The starting design is a 90-residue helical minibinder, modelled against a TF-B3 domain-containing protein from Stephania.

Target sequence: MAETNYQGLLGEPDMPNRMRRAIDKLAINDENPTWVGSKKVLGNDSKVRLGRLVLPGESKLDELLRAEEKGRSVYTKMVDGDGEVWELDFNYWPSLKRYVFKREWAKILKKFGVETGWIVQIWCFRSTQNKPCFGVNVVNPLVNQNF

Starting design: LSKKELSELLSRKAIRRLRRALEKFKKKYGDELSDEELQKIYNIVVSALFADPDEEDLTDEEDVQDKVDLFEEIFYEEAEKKLRKKKKKQ

Co-folded model of the target and the binder:
């Protein structure tokens, strides 16, 4: 059924090869990126004008972040599925208790033509400066149903 | 209108639309969550959306719609979380 293919897009996928190679250049030695989870792109997440992605309230990030990083904002980087590196304001909205990707999320929207209903796949890794960084792959679920 | 007066007018319009959205959620969840439970979620989400002093002033109808859209996203997530917790206790 189509639901089985859709559920596969919500689980931990294989990381795109170009993303992995770019992450290898940025990451602290010998650490593989850790799967954070996926998010379905919602209406506001797809608006270039707003330029931000709100992560789900239930995520693995609190388990992956250091104590001093939890609930705080940091300027860092993200790598897209093609291996291109973008500037990221990794932000926290305390009233909503949610992490948010800001700054160049809008450029990922434009580059890939991301629309509502697409899936964002997120990994976390440590940079050589020991900051949290992210791999962010965007997937159109209608196209991937034929894989 | 001044920027402050316009933002206040648009905020009141947004809140009226959020109250209407709550009524839609009451119909959607009425068999599974009580009106009281849904009202509590509503109060928490509205407080978070409008109490943050760093929230930008509203300037137009698109900003109002963006607030409504964000409310609905967060409300849905909180309501589904509440349902999961209730099912675990059953």
């Amino acid at each position: 059924m189509a639901e089985t293919n859709y559920q596969g897009l919500l689980g931990e996928p294989d990381m795109p090869n170009r993303m992995r190679r770019a992450i290898d250049k940025l990451a602290i030695n010998d650490e593989n990126p850790t799967w954070v989870g996926s998010k379905k792109v919602l209406g506001n997440d797809s608006k270039v004008r707003l330029g931000r992605l709100v992560l789900p309230g239930e995520s693995k990030l609190d388990e992956l972040l250091r104590a001093e990083e939890k609930g705080r904002s940091v300027y860092t980087k993200m790598v897209d599925g093609d291996g291109e590196v973008w500037e990221l304001d990794f932000n926290y909205w305390p009233s909503l208790k949610r992490y948010v990707f800001k700054r160049e999320w809008a450029k990922i929207l434009k580059k890939f033509g991301v629309e509502t209903g697409w899936i964002v796949q997120i990994w976390c890794f440590r940079s050589t400066q020991n900051k949290p960084c992210f791999g962010v792959n965007v997937v159109n679920p209608l196209v991937n149903q034929n894989f | 209108l001044s920027k402050k007066e316009l933002s206040e007018l648009l905020s009141r319009k947004a809140i009226r639309r959020l109250r209407r959205a709550l009524e839609k959620f009451k119909k959607k969840y009425g068999d599974e969550l009580s009106d009281e439970e849904l009202q509590k979620i509503y109060n928490i989400v509205v407080s978070a959306l409008f109490a943050d002093p760093d929230e930008e002033d509203l300037t137009d109808e698109e900003d109002v719609q963006d607030k409504v859209d964000l409310f609905e996203e967060i409300f849905y997530e909180e309501a589904e979380k509440k349902l999961r917790k209730k099912k675990k206790k059953q």

The binder's third helix lays acidic side chains against a basic target surface: Glu62, Asp63, Asp66 and Asp69 pair with target Lys47 or Arg49, and Glu77 and Glu78 with target Arg98. From the second helix, Ala48 and Leu49 rest on the target loop carrying Ser95 and Leu96. All structures and outcomes here are computed, and none has been confirmed by experiment.

## Step 1: positions 48, 66, 73

Together, p.Ala48Met, p.Asp66Tyr and p.Glu73Leu push predicted binding sharply downward. The variant has no reliable placement. Tyrosine cannot replace Asp66's salt bridges to target Lys47 and Arg49, one plausible cause.

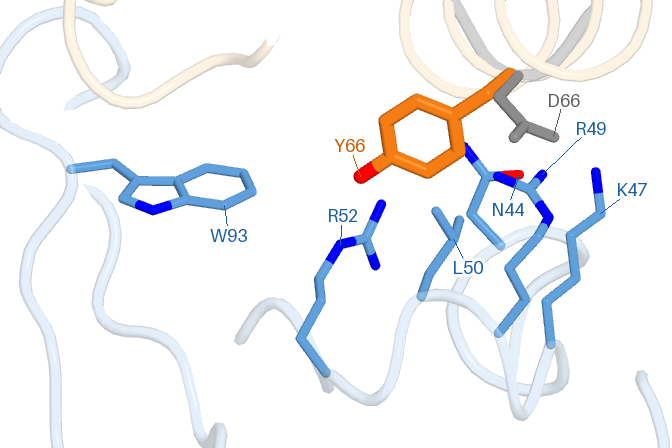
Overlay of p.Asp66Tyr near target Asn44, Lys47 and Arg49, with the old side chain gray, the new one orange and target residues blue. Each close-up shows one of several predicted models, with close polar atoms joined by dashes; the discussion ignores those that don't recur across predictions.

## Step 2: positions 66, 73, 77

In this binder, p.Asp66Tyr, p.Glu73Tyr and p.Glu77Thr reduce predicted binding. Again the pose is uncertain. The helix gives up Asp66 and also Glu77, a partner of target Arg98, so lost charge pairing may be responsible.

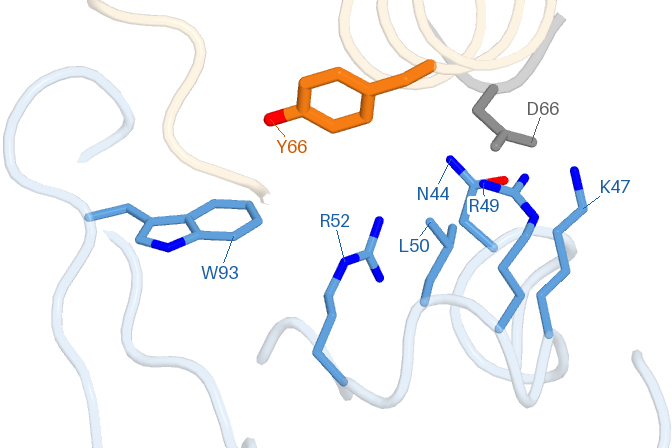
Overlay of p.Asp66Tyr beside target Lys47, Arg49 and Arg52.

## Step 3: positions 48, 52, 78

Adding p.Ala48Glu, p.Asp52Ser and p.Glu78Asp is expected to make binding weaker. No dependable pose emerges. Asp78 keeps its charge but may be too short to reach target Arg98 as glutamate does. The starting design remains the current lead.

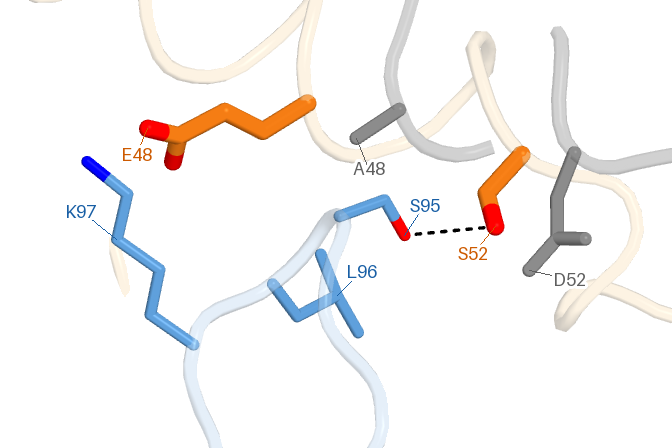
Changes p.Ala48Glu and p.Asp52Ser near target Ser95, Leu96 and Lys97.

## Step 4: positions 54, 57, 74

The predicted outcome of p.Asp54Pro, p.Asp57Glu and p.Ile74Val is improved engagement of the target. The binder repositions, and its loop between the second and third helices joins in: Glu57 makes a backbone hydrogen bond with target Arg49, Asp52 bonds to target Ser95, and Leu58 meets target Leu50.

Val74 only grazes target Arg98, against which isoleucine packed. Pro54 has no lasting contact but may stiffen the loop. All three changes enter the current lead.

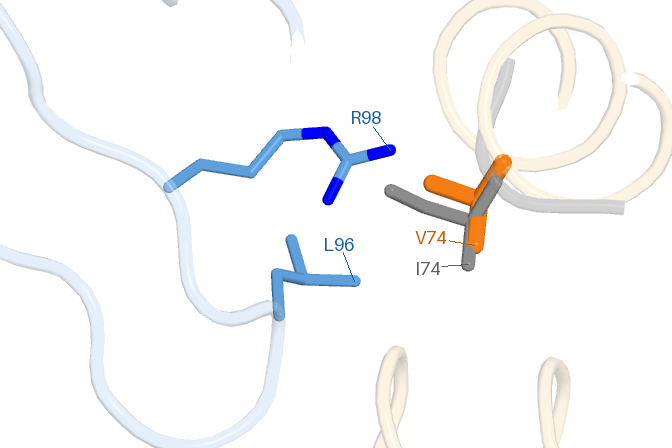
Change p.Ile74Val beside target Leu96 and Arg98, with the old binder overlaid on the new pose.

## Step 5: positions 51, 55, 90

Combined, p.Ala51Glu, p.Glu55Leu and p.Gln90Arg drive predicted binding far downward. The model cannot place this variant confidently. In the current lead, Ala51 brushes target Ser95 and Glu55 lies against target Trp93, making these loop changes likelier causes than the one at the free tail.

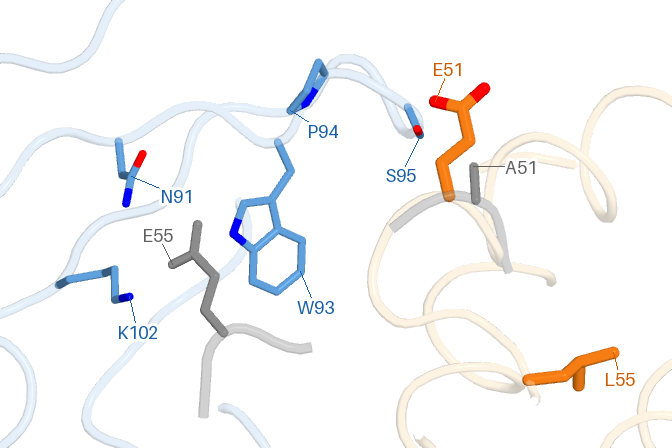
Overlay of p.Ala51Glu and p.Glu55Leu near target Trp93, Pro94 and Ser95.

## Step 6: positions 52, 58, 74

Here, p.Asp52Leu, p.Leu58Trp and p.Val74Asp greatly reduce predicted binding. With no trustworthy pose, several explanations remain. Leu52 lacks a polar side chain for target Ser95, Trp58 may crowd target Leu50, and Asp74 brings charge near the nonpolar target Leu96.

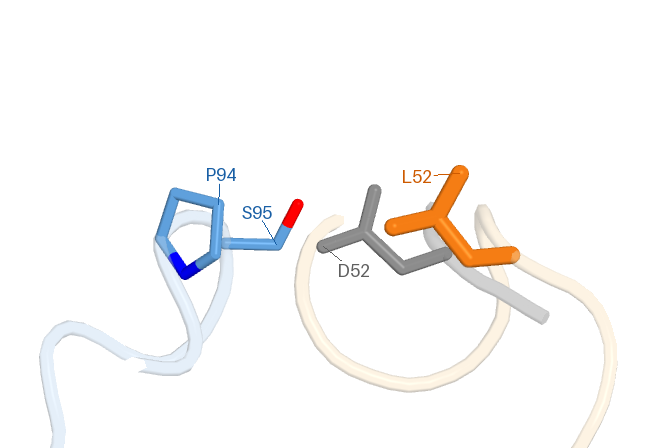
Overlay of p.Asp52Leu beside target Pro94 and Ser95.

## Step 7: positions 55, 57, 74

Introducing p.Glu55Met, p.Glu57Lys and p.Val74Pro is expected to make binding much weaker. The placement is unresolved. Lys57 could be repelled by target Arg49, while proline, lacking a backbone amide hydrogen, may disrupt the third helix.

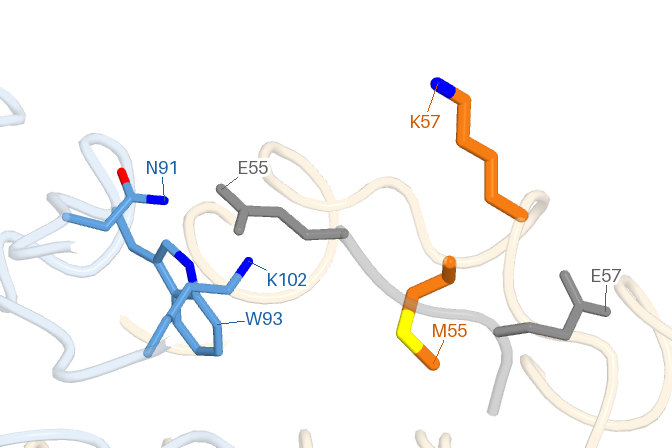
Overlay of p.Glu55Met and p.Glu57Lys near target Asn91, Trp93 and Lys102.

## Step 8: positions 59, 69, 81

The predicted outcome of p.Thr59Gln, p.Asp69Ile and p.Lys81Tyr is essentially no change in engagement. Ile69 sits against target Leu42 as aspartate did, and the other positions lose only glancing contacts. In the shifted pose, loop gains at target Trp93 and Leu96 may offset losses at target Asn44, Arg49 and Leu50. The current lead is unchanged.

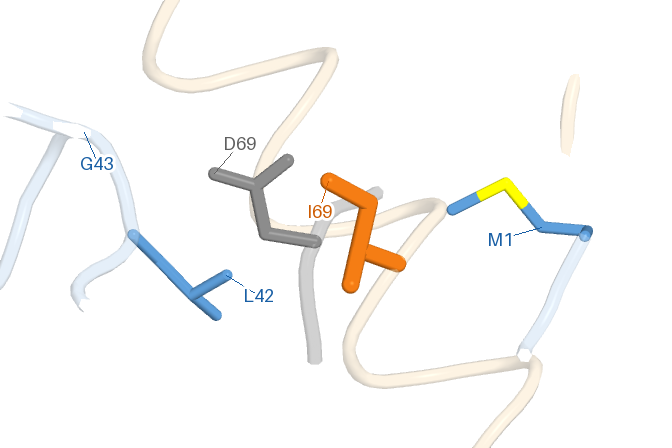
Change p.Asp69Ile beside target Leu42 and Gly43.

## Step 9: positions 55, 62, 81

Jointly, p.Glu55Gln, p.Glu62Tyr and p.Lys81Glu send predicted binding steeply downward. The binder moves, and Tyr62 loses glutamate's salt bridges to target Lys47 and Arg49 and its backbone hydrogen bond with target Asn44. Gln55 leaves target Trp93, and Glu81 faces a like charge in target Glu58. Poorer charge matching probably contributes.

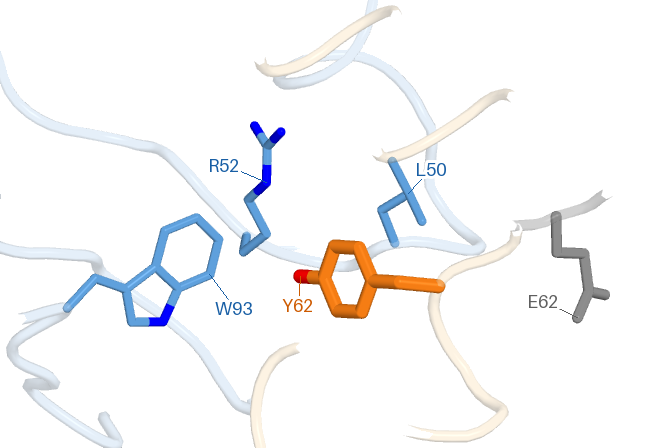
Change p.Glu62Tyr near target Leu50, Arg52 and Trp93, with the old binder overlaid on the new pose.

## Step 10: positions 7, 52, 89

In this binder, p.Ser7Glu, p.Asp52Asn and p.Lys89Ala boost predicted binding. Where Asp52 only hydrogen-bonded to target Ser95, Asn52 makes a backbone bond there and nestles against target Trp93 and Leu96. A neutral amide may suit these nonpolar neighbours better, though effects from the noncontacting Glu7 and Ala89 cannot be excluded. This variant becomes the current lead.

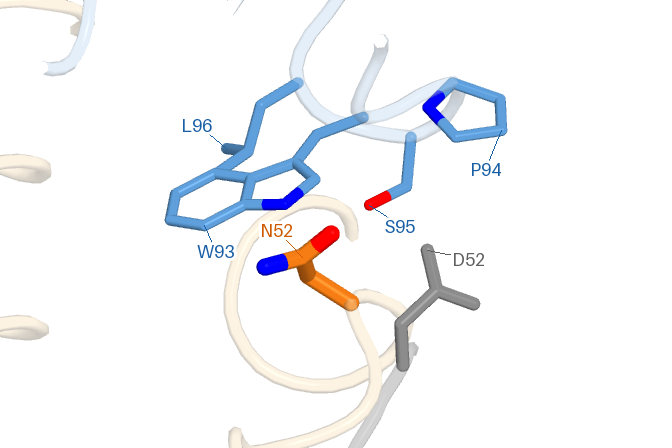
Change p.Asp52Asn beside target Trp93, Ser95 and Leu96.

## Step 11: positions 55, 69, 74

Adding p.Glu55Asp, p.Asp69Glu and p.Val74Ala is expected to weaken binding. As the pose shifts, the shorter Asp55 gains hydrogen bonds to target Ser95 but gives up the salt bridge to target Arg52. Ala74 no longer reaches target Leu96, while Glu69 keeps its predecessor's contacts. Reduced reach may explain the decline.

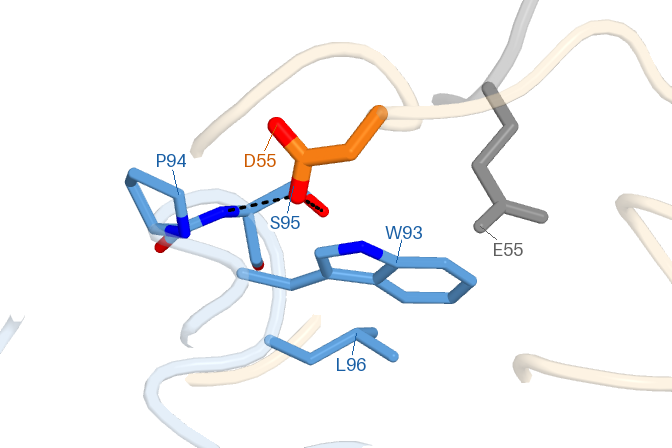
Change p.Glu55Asp near target Trp93 and Ser95, with the old binder overlaid on the new pose.

## Step 12: positions 52, 55, 58

The predicted outcome of p.Asn52Asp, p.Glu55Tyr and p.Leu58Pro is a large loss of engagement. All three loop positions disengage, releasing their holds on target Leu50, Arg52, Trp93, Ser95 and Leu96. The binder shifts and Glu62 parts from target Lys47, suggesting that the loop helps position the helix.

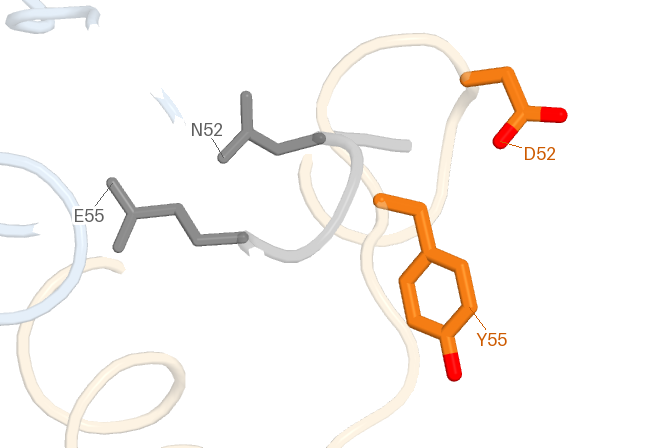
Changes p.Asn52Asp and p.Glu55Tyr, with the old binder overlaid on the new pose and no target residue near enough to draw.

## Step 13: positions 62, 74, 77

Together, p.Glu62Asp, p.Val74Pro and p.Glu77Leu push predicted binding far downward. No convincing pose is found. Asp62 may fall short of target Lys47 and Arg49, Leu77 cannot form a salt bridge with target Arg98, and proline again threatens the helix.

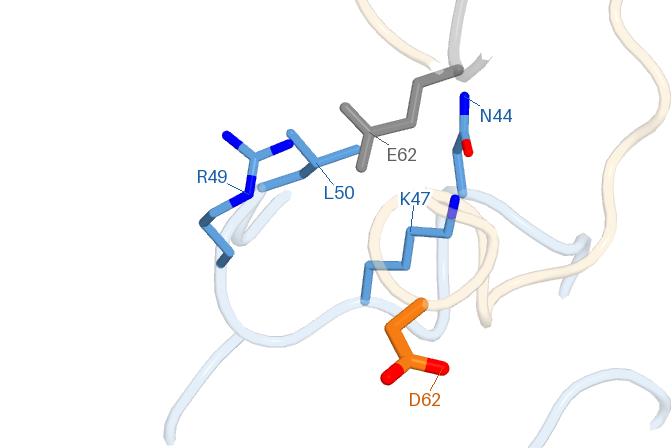
Overlay of p.Glu62Asp near target Asn44, Lys47 and Arg49.

## Step 14: positions 73, 74, 77

Here, p.Glu73Asp, p.Val74Ile and p.Glu77Met sharply reduce predicted binding. Asp73 loses glutamate's salt bridges to target Lys39 and Arg98. Met77 lies against target Gly57 and Glu58 but forfeits the pairing with Arg98 and the hydrogen bond to Gly57's backbone. Ile74's renewed packing on Arg98 apparently cannot compensate.

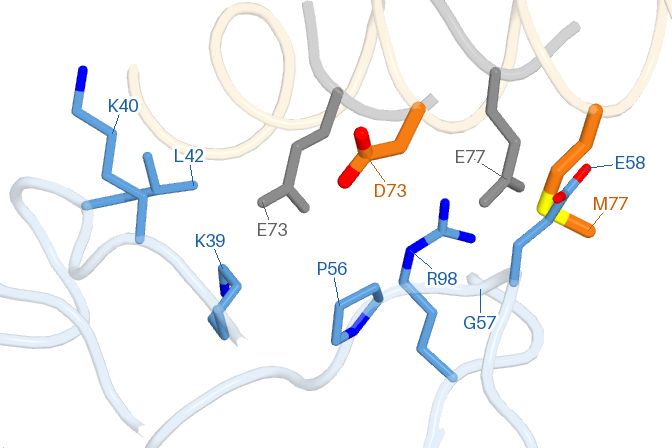
Changes p.Glu77Met and p.Glu73Asp near target Lys39, Gly57, Glu58 and Arg98.

## Step 15: positions 67, 71

Introducing p.Lys67Ser and p.Phe71Tyr is expected to make binding tighter. Neither old side chain had a lasting contact; now Tyr71 leans on target Leu96 and Ser67 skims target Asn44. Removing a lysine may also suit this basic surface.

In the adjusted pose, Glu55 hydrogen-bonds to target Ser95 and Glu56 pairs with target Arg52, while Asn52 leaves target Trp93. Both changes join the current lead.

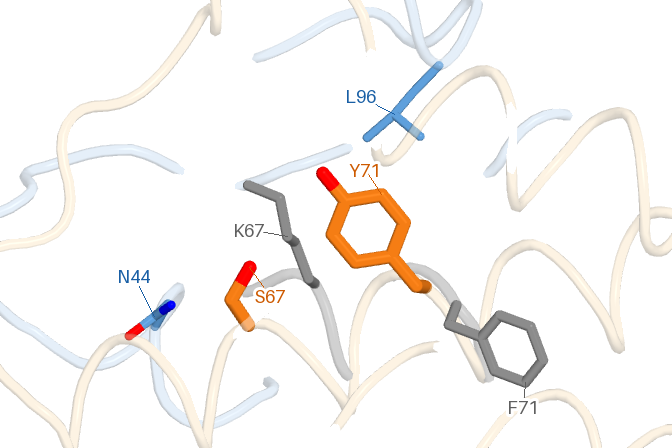
Changes p.Phe71Tyr and p.Lys67Ser with target Leu96 and Asn44.

## Step 16: positions 20, 48, 60

The predicted outcome of p.Arg20Glu, p.Ala48Gln and p.Asp60Thr is improved engagement. The contacts do not explain it: Gln48 only brushes target Ser95 and Lys97, where alanine packed against Ser95, and neither Glu20 nor Thr60 holds the target. All three pass into the current lead.

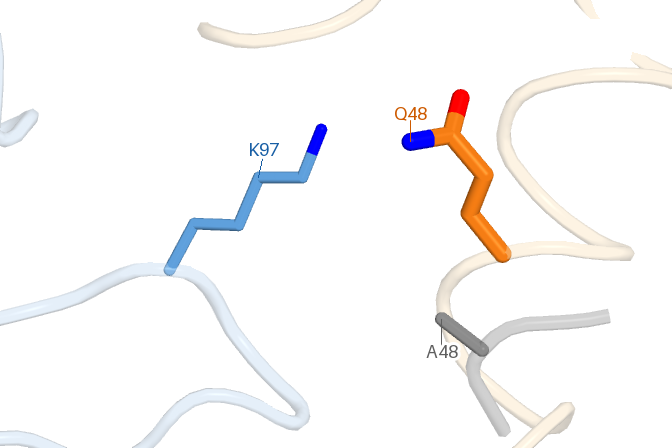
Change p.Ala48Gln near target Lys97, with the old binder overlaid on the new pose.

## Step 17: positions 13, 22, 49

Combined, p.Lys13Arg, p.Leu22His and p.Leu49Ser drive predicted binding steeply downward. Position 49 touches target Leu96 only lightly before and after, and the others lie off the interface, yet Glu78 loses its salt bridge to target Arg98. Replacing leucines with polar residues may loosen the binder's own helical packing.

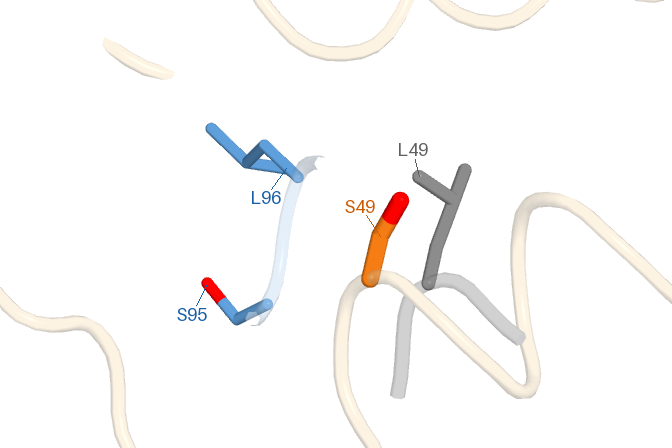
Change p.Leu49Ser beside target Ser95 and Leu96.

## Step 18: positions 49, 55, 75

In this binder, p.Leu49Ser, p.Glu55Tyr and p.Phe75Tyr greatly reduce predicted binding. The pose cannot be established. Tyrosine may not reproduce Glu55's close fit along target Trp93, Pro94 and Ser95, and Ser49 may again unsettle the fold.

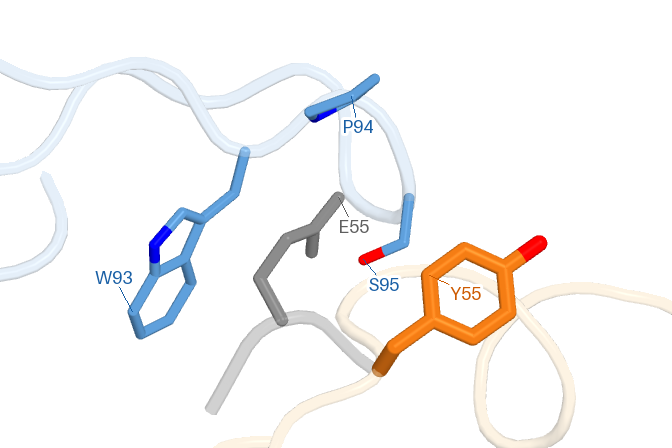
Overlay of p.Glu55Tyr near target Trp93, Pro94 and Ser95.

## What the target asks of a binder

The best design carries the changes from steps 4, 10, 15 and 16. It has a confidently modelled interface and is predicted to bind far better than the starting design.

Final design: LSKKELEELLSRKAIRRLREALEKFKKKYGDELSDEELQKIYNIVVSQLFANPPEEELTTEEDVQDSVDLYEEVFYEEAEKKLRKKKKAQ

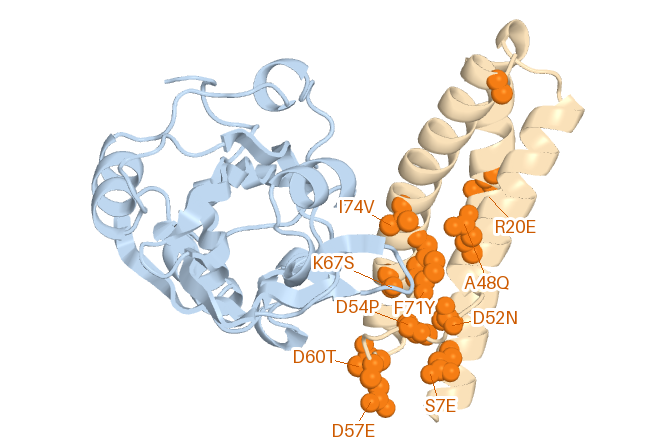
The final complex, with the target pale blue, the binder pale orange and side chains that differ from the start as orange spheres.

The predictions favor an acidic binder face matched to the target's basic residues. Asp63 pairs with target Lys47 and Arg49, as Glu62 did in earlier leads, and Asp66 with Lys47. Glu73 meets target Lys39, while Glu77 and Glu78 meet target Arg98. In the loop, Glu56 pairs with target Arg52, and Glu55 lies along target Trp93 and Pro94 while hydrogen-bonding to Ser95.

Between the charges, the predictions favor nonpolar or aromatic packing: Leu70 against target Leu42, Val54 and Leu96, Tyr71 against Leu96, and Val74 against Arg98.

They disfavor neutralizing or shortening the contacting acids, putting proline at binder position 74, and replacing Leu49 with serine. Every variant that replaces Glu55 or Glu77 fares worse. Because changes always come in groups, these preferences remain inferences for any single position.